Minibinder design against an actinomycete Mce-associated membrane protein

The starting design is a 74-residue minibinder that lays a β-sheet against a helix of its target, an Mce-associated membrane protein from Actinomycetes, and reaches onto the neighboring surface with a loop. All structures and binding outcomes here come from computation, and none has been measured.

Target sequence, possibly a single domain of the protein: MAVPACGSGTTSNPPSGTVQPTVQAPTSVASTTALSVVDRAKQDALASYRGMWQDFVSAGTTSDWQSPKLGEHATGIALTNLTHGLRTDSDSGLVTKGQPILNPTVSSVDPSDNPSKIVVSDCGDSSQWLKYRADNGQLADTPGGRRLINAIVERQVDGVWRVSDFGVHDLGTC

Starting binder sequence: MEETVEDIEVERLGDYTFVLFRYRDEDGKEFSGFLRIRNPDYSYYLYYDGSKGFIYYVEDRKITDLVLSALKKQ

This is the structural model for those sequences.
């Protein structure tokens, strides 16, 4: 059933005169395009955030702090956090097995209509992600748990989203 | 035994200074770690002995002070 709310010639409503709302069609298209841009940015930022932790997990299996893969999804402060963390593990003779459970969400975007900076909030669970001695495989860890994580993900000049900074809070903050 | 901090390496990135270090406790147990300092405010992030998976802040003022003291000595 056609609802002649906003279509053509006469106003969307029958009682109105002859003026037409030509503006509606362009506005609708613009609105749809803007939502698609923001939604894509959020999806890309979340994917890069997960990719960063995946790269860190992979490098952690040998504590390879020099892995070039660490820079695929991280830059700046975030990349330095990862490399220094892995270096301390390497110097201590430790590797990791398992992986964290992640449930990230977008907490903010900037600018709001074409984002280049997205803040991610997550409750990471490391209870199955443990450290072992590299030389003998002995467990060198106690189970962790849930920690609040905040991350800043930024669109780089090459168009790739990378995590530029993150903070992991105390056990039990989520 | 005496607690020590040694093998200081300093890297600067923007408003942050990263201080890598080797720490030995009173029992002779050793850890590597790093301190992240944000200037000009007092925001210190001590990361040592990443035995807990994530890289996270550890509240240990004694170790933080030892690292800062060692840093001032060169």

On the sheet, the binder's Leu13, Tyr16, Phe18, Leu20, Ser32 and Phe34 cover a stretch of the target that includes Ile77, Thr80, His84 and Thr88. Polar contacts accompany this packing: binder Glu9 pairs with target Arg87, binder Glu11 hydrogen-bonds to target His84, and binder Arg36 reaches target Asn81 and Asp165. The binder's loop brings Gly50, Lys52, Phe54, Ile55 and Tyr56 to the target, with Phe54 lodged in a largely hydrophobic pocket. Each variant below is made from the working design, meaning the best one so far, and is compared with it.

1. K52E is predicted to bind better. In the binder's loop, Lys52 forms a salt bridge with target Asp141 and a hydrogen bond to Thr142. Glu52 instead pairs with target Arg147, hydrogen-bonds to Ser126, packs against Ser126 and Gly144, and holds Asp141 through a backbone hydrogen bond. Next door, binder Gly53 gains a main-chain hydrogen bond with target Trp129, although binder Leu20 loses touch with target Arg87. The site offers charges of both signs, and pairing with Arg147 appears to seat the loop better. K52E enters the working design.

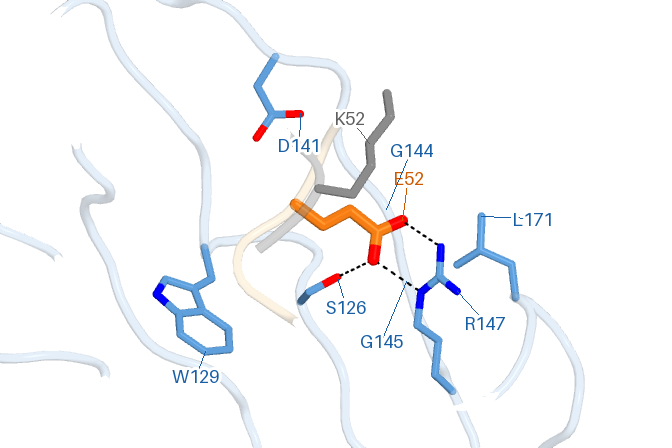
The K52E site, with the old side chain in gray, the new one in orange and target residues, including Ser126, Asp141 and Arg147, in blue. The close-ups each come from a single predicted structure, whose polar contacts are dashed; some don't hold up in repeat predictions, and the text doesn't count them.

2. With F54Y, predicted affinity falls steeply. Binder Phe54 sits among the target's Trp53, Pro100, Gly124, Ser126, Trp129, Ile149 and Val168. The variant cannot be placed reliably on the target, so its contacts are unknown. Tyrosine adds only a hydroxyl, but a snug, mostly nonpolar pocket may have neither room nor a hydrogen-bond partner for it. Phe54 stays.

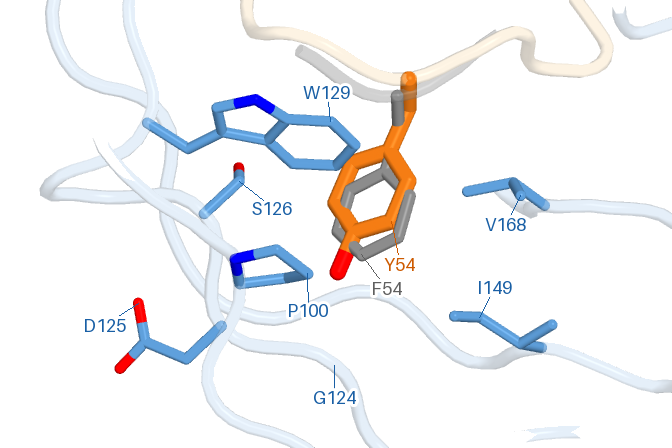
F54Y among target residues Pro100, Trp129, Ile149 and Val168.

3. Y57R ranks about level with the working design. Tyr57, in the binder's loop, rests on target Gly167 and makes a main-chain hydrogen bond with Val168. Arginine keeps that bond, which needs no particular side chain, and gives up the packing, while binder Leu20 regains target Arg87. The tyrosine's contact with Gly167 seems to be worth little on balance. The mutation is not carried forward.

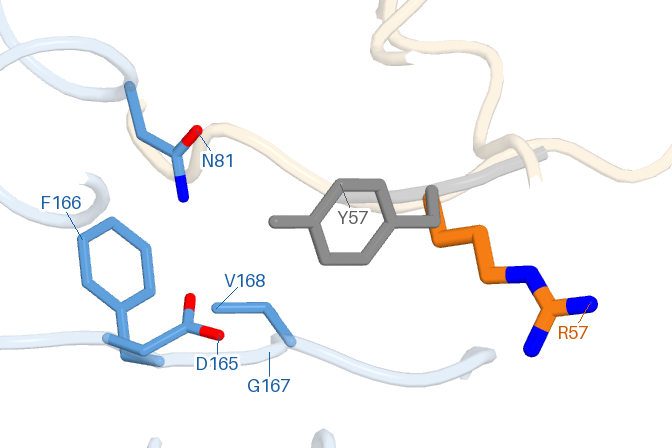
Y57R beside target Asn81, Gly167 and Val168.

4. Y56D is expected to reduce affinity. Binder Tyr56 lies against target Arg147 and Val168, and aspartate still touches both while adding a salt bridge to Arg147. Nearby, however, binder Glu52 loses Ser126 and binder Gly53 loses its bond to Trp129. New packing by binder Leu20 on Arg87 and Ile55 on Asn81 does not make up the difference. A second carboxylate may compete with Glu52 for the same arginine, and it offers less surface than an aromatic ring. The working design keeps Tyr56.

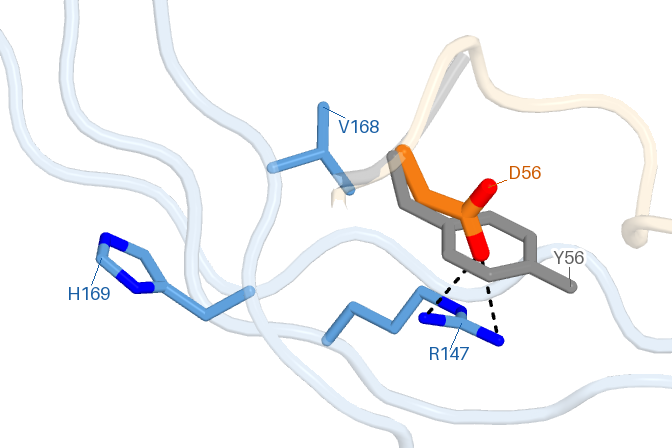
Y56D with target Arg147, Val168 and His169.

5. Predicted affinity rises with S32A. Position 32 lies on the binder's fourth strand, and both serine and alanine pack against target Thr88, so the contacts do not explain the gain. One possibility is that a small nonpolar side chain is cheaper to bury here than a hydroxyl with no partner on the target. The working design now carries S32A + K52E.

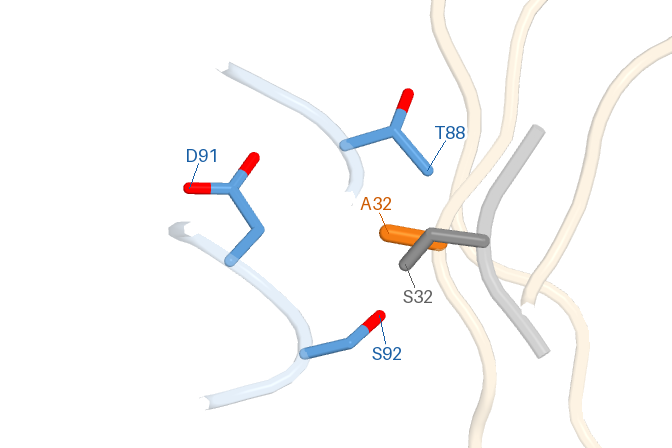
S32A next to target Thr88, Asp91 and Ser92.

6. F18H ranks lower. From the binder's third strand, Phe18 covers target Ile77, Thr80 and His84. Histidine retains these neighbors, also touches Asn81 and hydrogen-bonds to His84. Around it, binder Leu13 shifts from target Gly76 to Thr80, and binder Tyr57 trades its contacts with Val168 and His169 for a hydrogen bond to Asn81. The new polar interactions probably fail to repay the cost of putting a smaller, more polar ring in a patch that suits hydrophobic packing. Phe18 is retained.

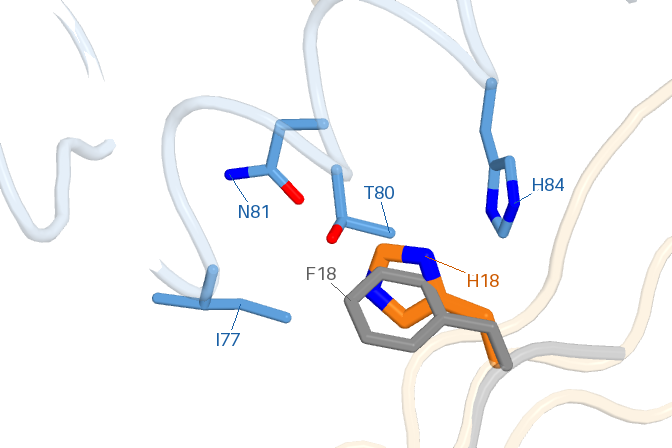
F18H against target Ile77, Thr80, Asn81 and His84.

7. R36I is predicted to bind much worse. Arg36 extends from the binder's fourth strand to pack on target Ile77, hydrogen-bond to Asn81 and form a salt bridge with Asp165. No trustworthy model of the complex emerges for the variant. Isoleucine is shorter and can supply neither polar interaction, which suggests that this spot needs arginine's reach and hydrogen-bonding ability. The mutation is dropped.

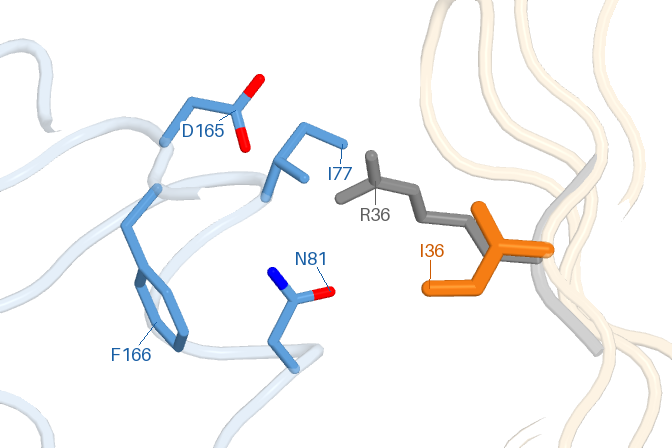
R36I, with the variant superimposed on the earlier design's pose, near target Ile77, Asn81 and Asp165.

8. Y57F is expected to enhance affinity substantially. In the working design, binder Tyr57 packs on target Gly167 and His169 and shares a main-chain hydrogen bond with Val168. Phe57 gives these up and only grazes Asn81. Elsewhere, binder Ala32 picks up target Asp91, while binder Arg36 comes away from Ile77 and Ile55 from Leu82. These contacts do not account for so large a gain. Removing the hydroxyl might let the loop settle differently or lower the cost of shedding water, but that is conjecture. The working design becomes S32A + K52E + Y57F.

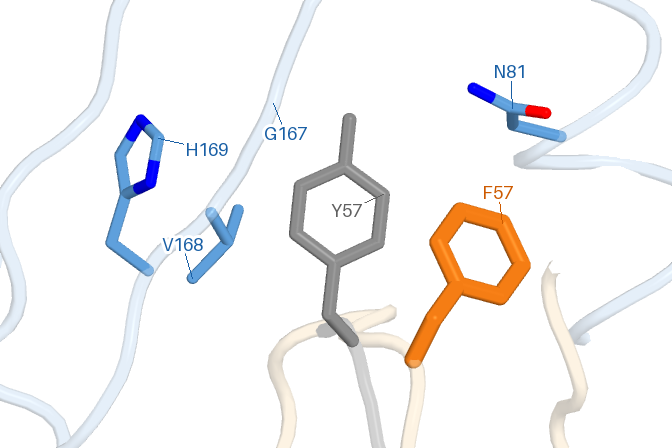
Y57F with target Asn81, Gly167, Val168 and His169.

9. E52I ranks far lower. Isoleucine touches target Gly144 and Arg147 but lacks the glutamate's salt bridge and its hydrogen bonds to Ser126 and Asp141. The binder's loop also loses the backbone bonds from Gly50 to target Lys131 and from Gly53 to target Trp129, and Ala32 leaves Asp91. Binder Arg36 and Ile55 recover their packing on Ile77 and Leu82, yet nonpolar contact seems a poor substitute for the polar network around the carboxylate. Glu52 remains.

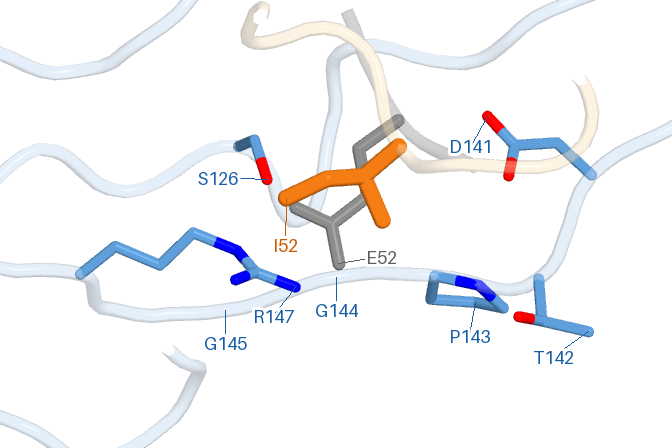
E52I near target Ser126, Asp141, Gly144 and Arg147.

10. Predicted affinity falls sharply with G50D. Binder Gly50 makes a backbone hydrogen bond to target Lys131, whereas Asp50 finds no lasting contact, even with that lysine as a potential charge partner. Binder Tyr47 loses its hydrogen bonds to target Asp89 and Lys131, and Glu52 loses its bond to Ser126. The gains, binder Tyr16 bonding to Asp165 and Arg36 packing on Ile77, lie elsewhere. Glycine can adopt backbone angles that are costly for other residues, and the loop may depend on that freedom. Gly50 is kept.

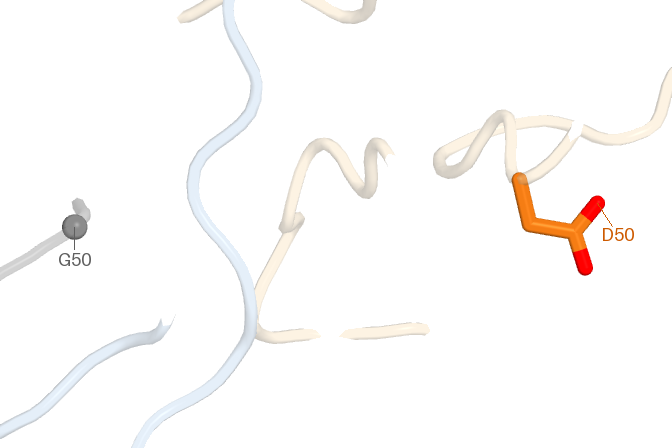
G50D, with the old binder superimposed on the new pose and no target residue near enough to appear.

11. F18Y is predicted to bind worse. Tyrosine still packs on target Thr80 and His84, but it loses Ile77, as does binder Leu13. The hydroxyl gains no hydrogen bond to the target in return. Together with F18H, this suggests that the patch prefers a wholly nonpolar ring, and the working design is unchanged.

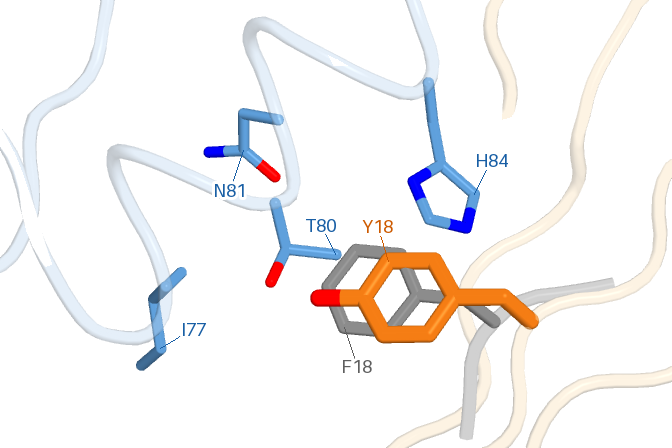
F18Y alongside target Ile77, Thr80, Asn81 and His84.

12. A32K is expected to reduce affinity greatly. In the current working design, binder Ala32 nestles against target Thr88 and Asp91 and makes a backbone hydrogen bond to Ser92. Lysine touches Asp91 and hydrogen-bonds to its backbone, but it forms no salt bridge and loses both Thr88 and Ser92. Binder Asp49 now bonds to Ser92, and Arg36 packs on Ile77. The likely problem is bulk and charge where strand and helix lie close together, which also fits alanine's predicted advantage over serine. Ala32 stays in place.

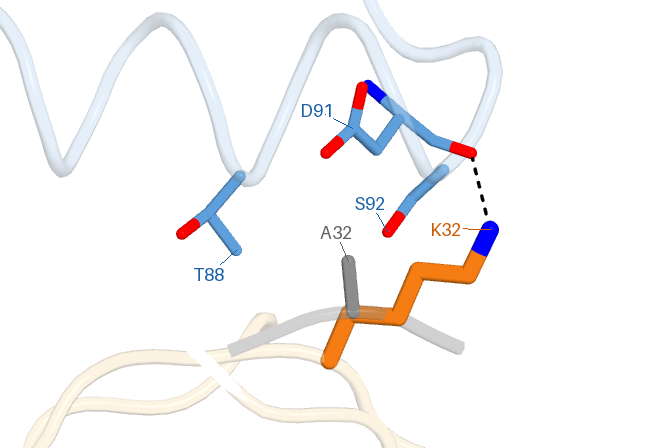
A32K facing target Thr88, Asp91 and Ser92.

13. R22K leaves predicted affinity essentially unchanged. Arg22, on the binder's third strand, hydrogen-bonds to the backbone of target Asp91, while lysine simply rests against that residue. Both side chains are long and positive, and the particular hydrogen bond appears to matter little. The working design continues with Arg22.

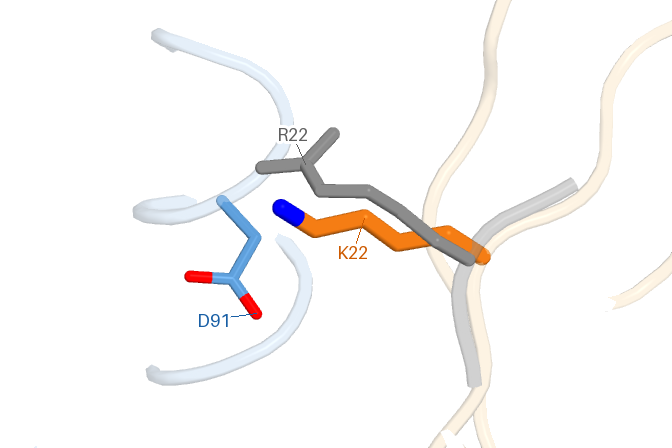
R22K beside target Asp91.

14. E52R ranks much lower. Arginine hydrogen-bonds to target Thr142, as the original lysine does, but it abandons the glutamate's contacts and puts a positive charge close to target Arg147. Binder Gly50 loses its bond to Lys131, and binder Leu20 and Ala32 lose their packing on Arg87 and Asp91. Replacing an attraction with a repulsion plausibly unsettles the loop, in line with the earlier preference for glutamate over lysine. The mutation is set aside.

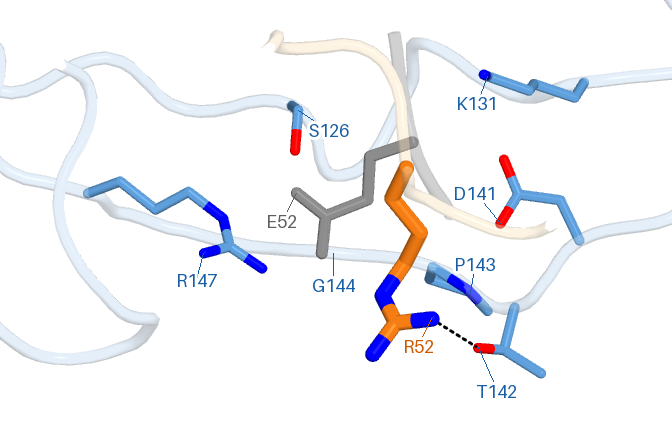
E52R with target Ser126, Asp141, Thr142 and Arg147.

15. E52P is predicted to bind far worse. Of the glutamate's partners on the target, proline keeps only Gly144. Binder Gly50 again loses Lys131, Ala32 loses Asp91, and Phe34 loses Gly85. Binder Arg36 and Ile55 regain Ile77 and Leu82, and Phe57 makes a main-chain bond with Val168, without rescuing the variant. Proline restricts the backbone and has no amide hydrogen to donate, but the shortcoming common to every alternative tried here is the missing negative charge beside Arg147. Glu52 is kept.

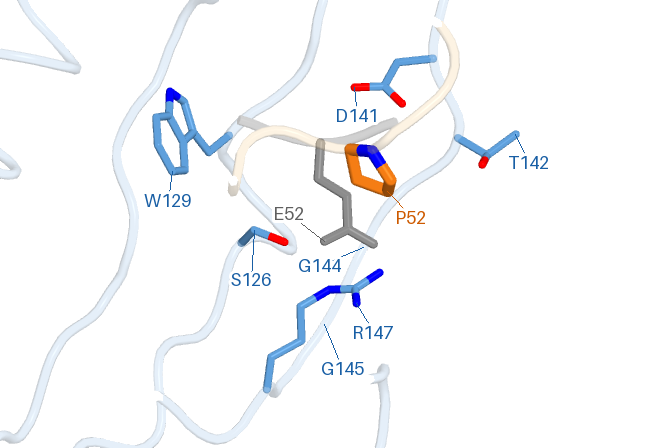
E52P near target Ser126, Asp141, Gly144 and Arg147.

The best design overall is S32A + K52E + Y57F, from variant 8. It is predicted to bind far better than the starting design, and its interface is modelled with confidence.

Final binder sequence: MEETVEDIEVERLGDYTFVLFRYRDEDGKEFAGFLRIRNPDYSYYLYYDGSEGFIYFVEDRKITDLVLSALKKQ

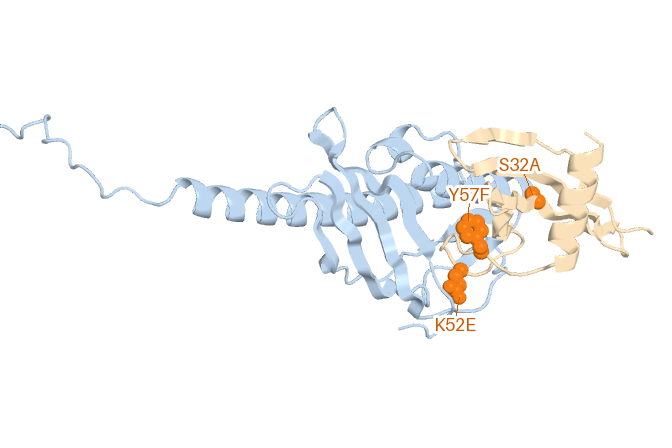
The whole final complex, with the target in pale blue, the binder in pale orange and the side chains that differ from the start as orange spheres.

Against this target, the predictions favor a binder that combines close packing along the helix with a well-anchored loop. On the sheet, they favor phenylalanine at binder position 18 over target Ile77, Thr80 and His84, a small nonpolar residue at 32 against Thr88, and arginine at 36 reaching Asn81. In the loop, they favor glycine at 50, glutamate at 52 paired with target Arg147 and Ser126, phenylalanine at 54 in the pocket lined by Trp53, Trp129 and Ile149, and tyrosine over aspartate at 56. Phenylalanine is also preferred at 57, for reasons the contacts leave open, while 22 accepts either arginine or lysine.

The changes to avoid, on the same predictions, are polar groups on the rings at 18 and 54, a long charged side chain at 32, a short hydrophobic one at 36, aspartate at 50, and positive or nonpolar residues at 52. A new hydrogen bond or salt bridge is not expected to help if it comes at the cost of the packing and backbone bonds around it.